The starting design is a 70-residue minibinder against a probable molybdenum cofactor guanylyltransferase from Psychrobacillus.

Target sequence: MKTVGILLAGGMSRRFGSPKAFATWNNQFFYNLSYAALDRVCDDVIIITREELLPLFPKNLSLLIDDHRFSGDGPLAGIFTGMNNIKADQFVVLPCDMPFITSDELKRLMLYRSTGDIKAVKQGEIFHPLVSIWSGSLKEKIYQSLMSKNFSVMQFMSTVSTKWILADQISDNPASVFQNINKPL

Starting binder: MDPVAAFAYAFLRYVREVLGWEVRSLLLQFRVSRDGRYVDVKLRAKAVDARGRVHVVTIERTLPLPRRGQ

Predicted complex (target, then binder):
């Protein structure tokens, strides 16, 4: 089974010089923390980013610029772009604004048994659709959703077999691990 | 400008302006030499011509890096 990590690191709608991916915690960039978690559990990791952000990334990473047909159409477009450029049996998705998710959470999520198309995390009533594992077979369905101007990840997930897994089933400290960092710097 | 980014932008400009194709995605892969003096860069663009045909354009280069790091 080939597993590829997709790190969603487009943030150009935020002010230049402080996109979320390049915010820091403990002297490390957010994208790098999320990258490290993916790298330990995936055969490959690709970072979905924007053309204008290319100079900001180090030269030891695989980068993928969004499919222009859907540029700016949000995370669903980024997931499609990854699947359309790298073949894999499954894709592990993370956003860069949840830098405290570690490989331990991802391993537990990957080991959680499911016959569904997607495994994703919820925390009480809060859904984290971008903390998820997607079957590679979904590529064409995602494409059709994007071509129909249906850009919502949550809406797409409702049209396929999605298993929502409680955060406390995959983490000993879910309140700390599953926080979004979205305060301006 | 960082030489890898400059190379990638020149490649994109070539696809867009010389070939006249619409770039749909660009995959960039890197390998920095052990001594940090060079980087092997592989670029893979998916692009669409005026007739709607999809092309994959690949280029590889070894580029010198400034000694200052990341």
């Amino acid at each position: 089974m080939k597993t590829v990590g997709i790190l969603l690191a487009g943030g150009m709608s935020r002010r230049f010089g402080s996109p979320k991916a390049f915010a820091t915690w403990n002297n490390q960039f957010f994208y790098n923390l999320s990258y490290a978690a993916l790298d330990r559990v995936c055969d490959d990791v690709i970072i979905i980013t924007r053309e204008e952000l290319l100079p900001l990334f180090p030269k030891n990473l695989s980068l993928l610029i969004d499919d222009h047909r859907f540029s700016g159409d949000g995370p669903l477009a980024g997931i499609f772009t990854g699947m359309n450029n790298i073949k894999a049996d499954q894709f592990v998705v993370l956003p860069c604004d949840m830098p405290f998710i570690t490989s331990d959470e991802l391993k537990r999520l990957m080991l959680y048994r499911s016959t569904g198309d997607i495994k994703a995390v919820k925390q009480g009533e809060i859904f984290h659709p971008l903390v998820s594992i997607w079957s590679g077979s979904l590529k064409e369905k995602i494409y059709q959703s994007l071509m129909s101007k249906n850009f919502s990840v949550m809406q797409f997930m409702s049209t396929v077999s999605t298993k929502w897994i409680l955060a406390d089933q995959i983490s000993d400290n879910p309140a700390s691990v599953f926080q979004n960092i979205n305060k301006p710097l | 400008m960082d030489p890898v980014a400059a190379f990638a932008y020149a490649f994109l400009r070539y696809v867009r302006e010389v070939l006249g194709w619409e770039v749909r995605s660009l995959l960039l892969q890197f390998r920095v030499s052990r001594d940090g003096r060079y980087v092997d860069v592989k670029l893979r663009a998916k692009a669409v011509d005026a007739r709607g045909r999809v092309h994959v354009v690949t280029i590889e280069r070894t580029l010198p890096l400034p000694r200052r790091g990341q």

Every structure and every effect on binding described here is predicted by computation, not measured.

The binder's first strand runs along a target strand and the loop after it, with binder L28, L26 and R24 making backbone hydrogen bonds to target L63, I65, D67 and H68. The binder's first helix lies alongside, setting Y9, L12 and R16 against target E51. At one end, binder D2, V4, F30 and V32 gather around target K59.

Trial 1, R24->E, gives a poorer predicted binder. Binder R24 pairs its backbone with target D67 and H68 and lies close to the like-charged R69. Glutamate might seem a natural partner for that arginine, yet the variant cannot be placed reliably on the target. One possible reason is repulsion from the acidic D67.

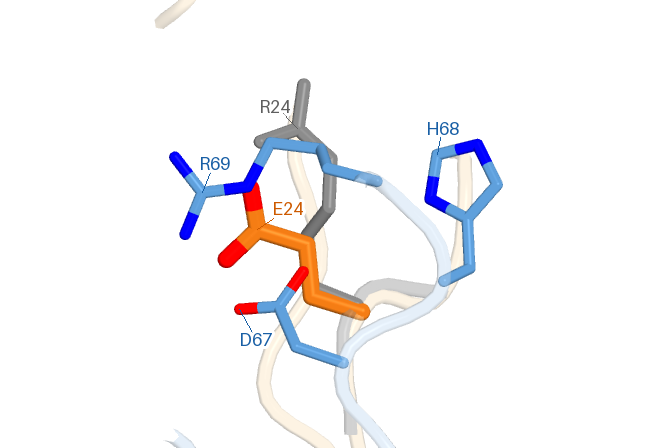
R24->E laid onto the earlier pose near target D67, H68 and R69, with the old side chain gray, the new one orange and target residues blue. Dashes in these pictures mark polar contacts in a single prediction; the text counts only contacts that most of the models share.

In trial 2, V32->D, predicted affinity rises. The valine on the binder's first strand rests against target K59, whereas the aspartate makes no lasting contact. Elsewhere, binder A8 replaces Y9 against target L54, and binder R24 loses its backbone bond to target H68. Longer-range attraction to K59 may help, but the contacts do not explain the gain. This variant becomes the template, the best design so far, on which further mutations are made.

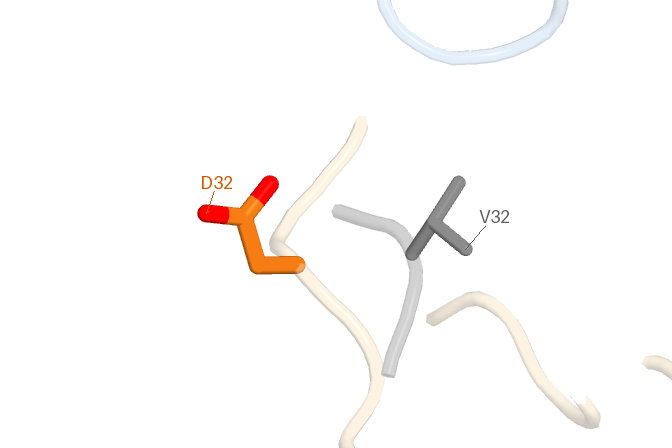
V32->D, with the old binder laid onto the new pose and no target residue close enough to draw.

Trial 3 makes D2->L, and the design is predicted to bind worse. D2, in the loop before the binder's helix, forms a salt bridge with target K59. With leucine there, no dependable pose emerges, which suggests that the charge pair helps hold this end of the binder in place.

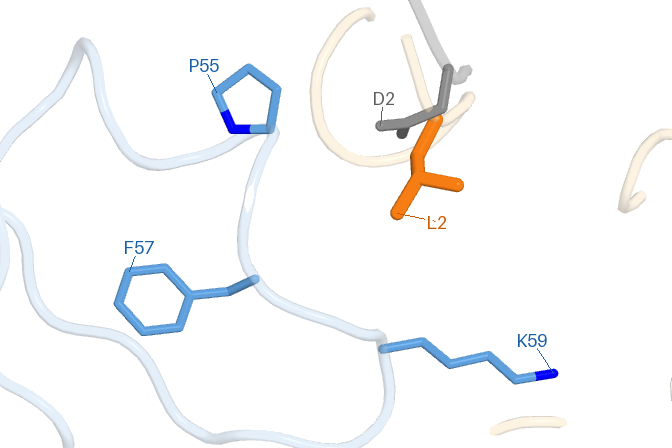
D2->L beside target P55, F57 and K59.

With Y9->A/L65->Q in trial 4, predicted affinity falls sharply. Binder Y9 lies against target E51 and P55 and hydrogen-bonds to the E51 backbone, while L65, in a binder loop, only grazes target K59. The variant has no well-defined placement. Alanine offers neither tyrosine's ring nor its hydroxyl, making it the likelier cause, though the mutations are not tested separately.

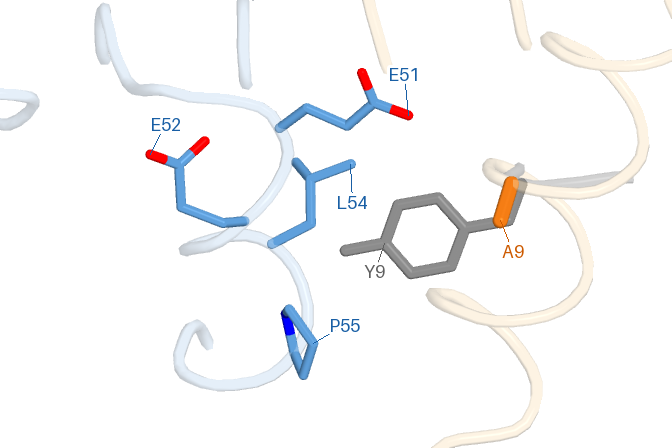
Y9->A among target E51, E52, L54 and P55.

Trial 5, R24->K/R68->G, is predicted to bind more weakly. Lysine keeps the arginine's backbone bond to target D67 and its packing against D67 and R69. Binder position 68, in a loop, has no persistent target contact as either residue. The contacts therefore leave the decline unexplained, and either mutation could be responsible.

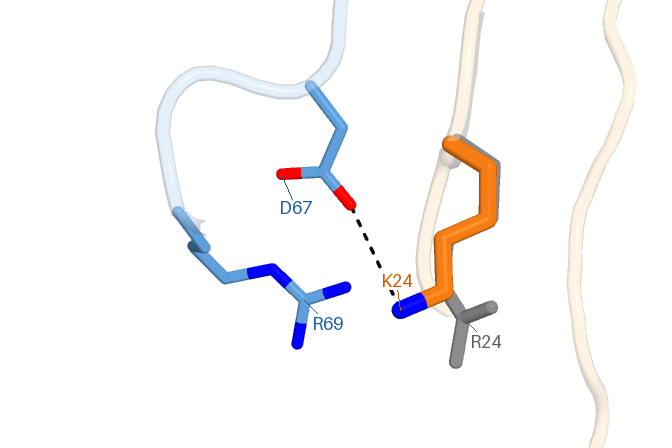
R24->K next to target D67 and R69.

Trial 6 introduces S25->K/L27->M, and the modelled interface deteriorates greatly. In the template's first strand, S25 hydrogen-bonds to target N85 and L27 sits against target L64. The variant finds no convincing way to dock. A long, charged lysine may fit badly in the serine's place, or flexible methionine may fill the leucine's space less well.

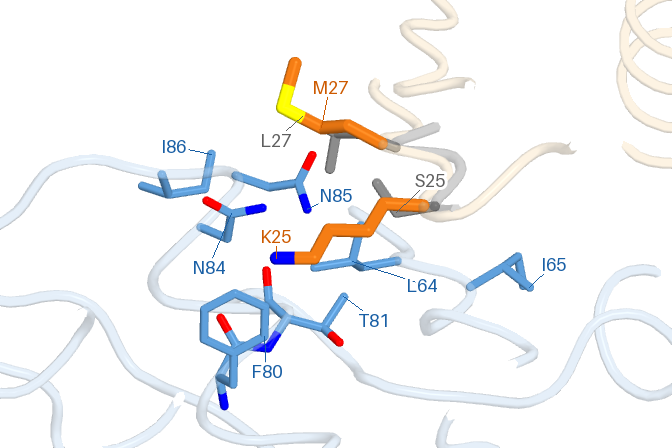
S25->K/L27->M laid onto the earlier pose, with target residues including L64, I65, N84 and N85.

Trial 7, L28->V, leaves predicted affinity about the same. The shorter side chain no longer reaches target L54, but the backbone bond to target L63 survives, and binder R16 gains a hydrogen bond to target H68. Strand pairing appears to matter more here than side-chain reach. The template keeps L28.

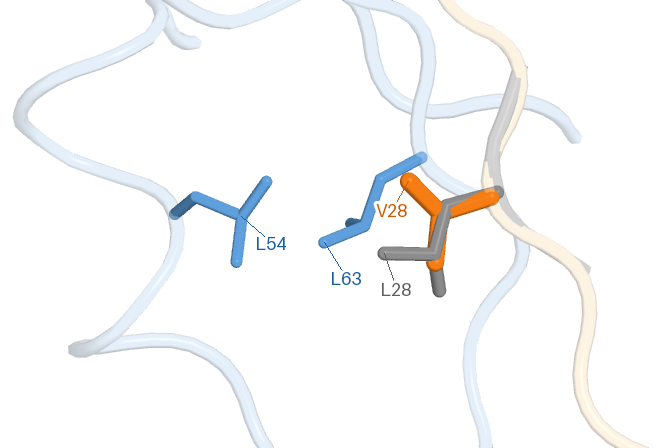
L28->V with target L54 and L63.

Trial 8, F30->T/K46->R, yields a far better predicted binder. Binder F30 leans against target K59, N60 and L61. Threonine still touches K59, but now forms backbone-to-backbone bonds with N60 and L61, plus a further hydrogen bond to the N60 backbone. On either side, binder Q29 gains a hydrogen bond and packing with target S62, and binder D32 comes against K59. On the binder's second strand, K46 bonds to the backbone of target N84, whereas R46 only brushes N84 and N85. Binder A8 and L28 both lose contact with target L54.

A plausible reading is that threonine, small and strand-favoring, lets the backbones approach and extend their pairing. Neither mutation is tested alone, however, so the gain belongs to the pair. Both join D32 in the template.

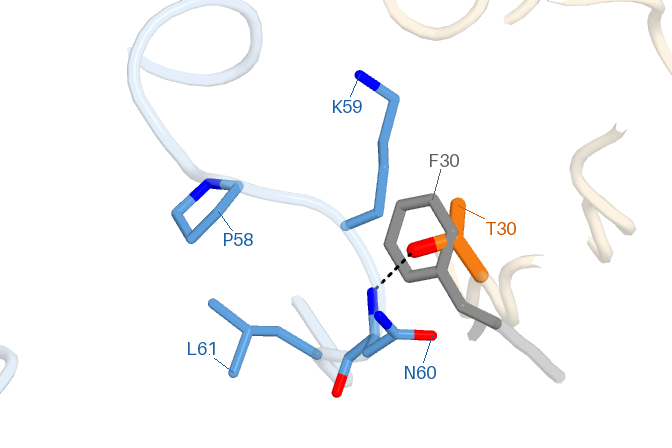
F30->T beside target P58, K59, N60 and L61.

Predicted affinity falls with L12->H/R16->K in trial 9. Both positions lie on the binder's helix, facing target E51. Histidine keeps the leucine's packing and adds a hydrogen bond, and binder L28 regains contact with target L54, but lysine fails to keep the arginine's salt bridge. That loss may outweigh the gains: lysine has the same charge as arginine, but less reach and fewer ways to hydrogen-bond to a carboxylate.

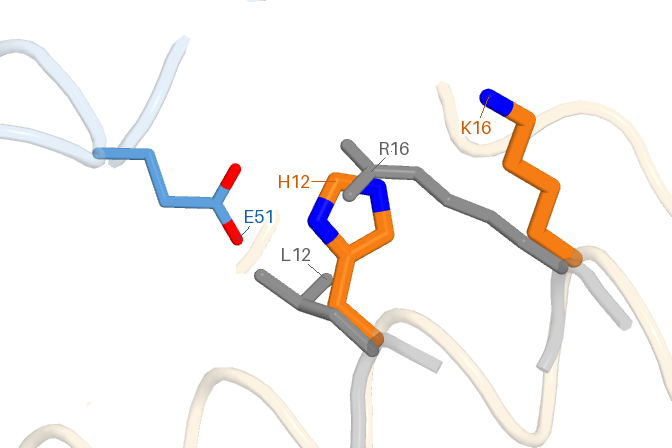
L12->H/R16->K with target E51.

Trial 10 combines Y9->K/R44->P and is predicted to bind far worse. In the template, Y9 holds target E51 and P55, while R44 on the second strand hydrogen-bonds to the backbone of target N85. The variant's position on the target is uncertain. Lysine could attract E51 but lacks a flat ring, and proline, with no backbone NH, tends to disrupt strands. Either change could account for the result.

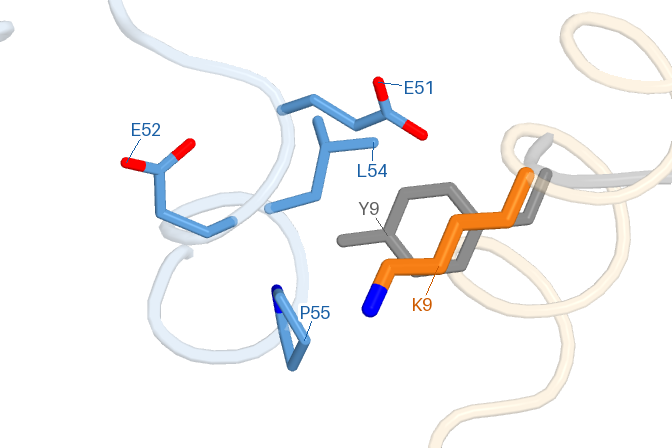
Y9->K among target E51, E52, L54 and P55.

After E22->R/R24->L in trial 11, the modelled interface is about as good as before. Binder position 22 only skims target R69 with either side chain. L24 keeps the backbone bond to target D67, adds one to H68, and rests against R69 without a like charge, though it stops packing against D67. Arginine thus seems replaceable at 24, at least when 22 supplies one. Neither mutation is carried forward.

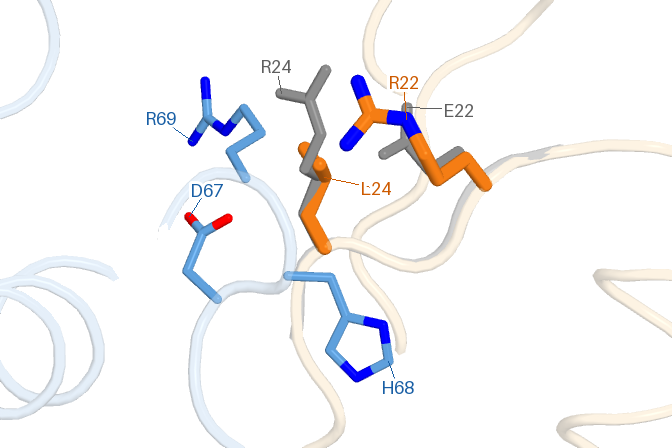
E22->R/R24->L near target D67, H68 and R69.

Trial 12, L27->V, produces a much poorer predicted binder. Leucine lies against target L64, whereas valine touches target N85 instead, and binder S25 loses its hydrogen bond to N85. Valine is probably too short to fill the space beside L64. The same substitution is tolerated at binder position 28, a reminder that neighbors in a strand point to opposite faces and meet different surroundings.

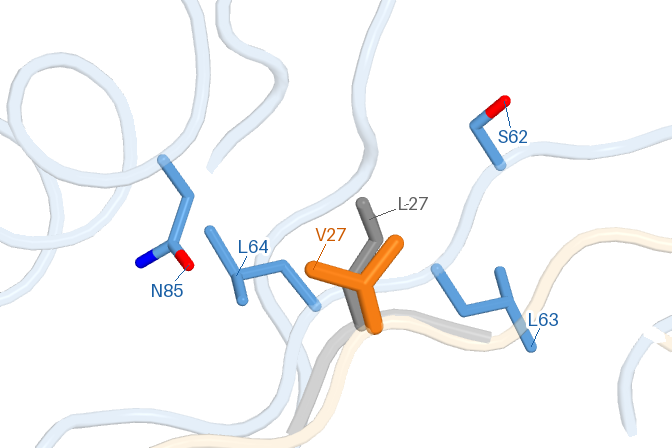
L27->V with target S62, L63, L64 and N85.

V54->E, in trial 13, makes no appreciable difference to predicted binding. This position on the binder's third strand has no sustained contact with the target before or after, which fits the neutral result. The template retains valine.

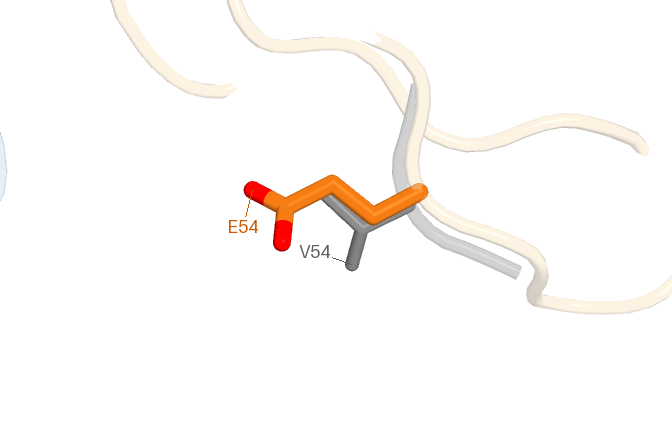
V54->E, with no target residue near enough to draw.

In trial 14, D32->N, predicted affinity holds roughly steady. In the current template, D32 lies against target K59 and N60 and hydrogen-bonds to N60 through both backbone and side chain. Asparagine keeps the packing and the backbone bond but loses the side-chain bond and the charge, so these appear to contribute little. The template is unchanged.

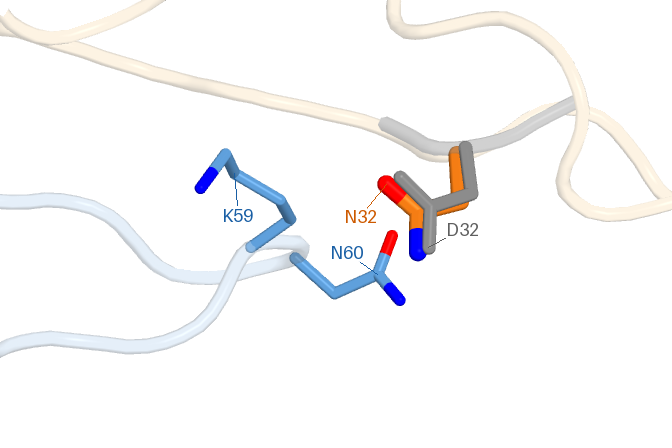
D32->N beside target K59 and N60.

Trial 15 makes D32->V, and the design is predicted to bind more tightly. Valine preserves the packing against target K59 and N60 and the backbone bond to N60, giving up the side-chain hydrogen bond. It enters the template, reversing trial 2. The opposite outcomes suggest that context matters: with T30 and R46 present and the strand pairing extended, a nonpolar, strand-favoring residue may sit better against the hydrocarbon stem of K59 than aspartate or asparagine does.

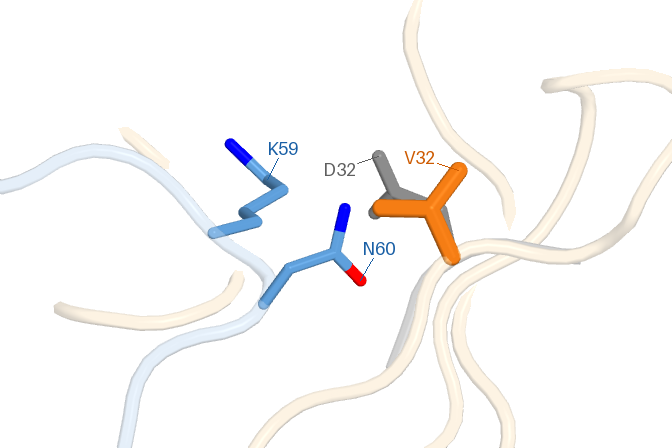
D32->V beside target K59 and N60.

The best design overall is that of trial 15. It differs from the start only by F30->T/K46->R, is a far better predicted binder, and has a confidently modelled interface.

Final binder: MDPVAAFAYAFLRYVREVLGWEVRSLLLQTRVSRDGRYVDVKLRARAVDARGRVHVVTIERTLPLPRRGQ

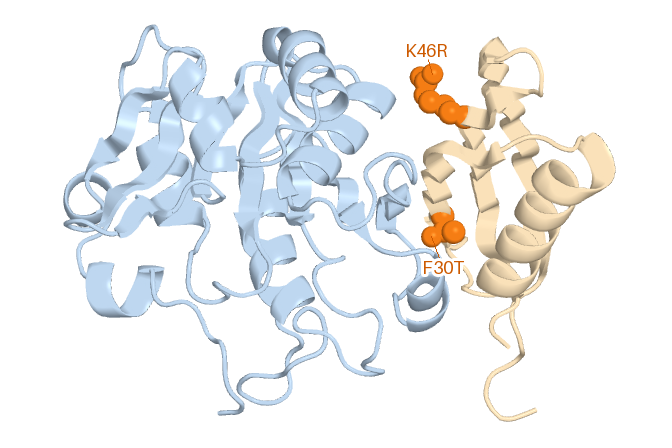
The final complex, with the target pale blue, the binder pale orange and the side chains from F30->T/K46->R as orange spheres.

For this target, the predictions favor a binder strand whose backbone pairs along target N60 to D67, using binder positions 24, 26, 28 and 30. They favor threonine at binder 30 together with arginine at 46, which in the final model hydrogen-bonds to target N84 and N85. Binder 27 is best served by leucine, reaching target I46 and L64, with polar S25 and Q29 bonding to target N85 and S62. Around target K59, the preference is for an acidic residue at binder 2 and, once T30 and R46 are in place, valine at 32. Against target E51 and its helix, the favored set is tyrosine at binder 9, leucine at 12 and arginine at 16, though the evidence comes from paired mutations.

The predictions argue against glutamate at binder 24, leucine at 2 and shortening L27 to valine. With less certainty about the individual cause, they also disfavor removing the ring at 9, lysine at 16 or 25, and proline at 44. The binder has more freedom at 28, where valine preserves the backbone pairing, and at 54, away from the interface.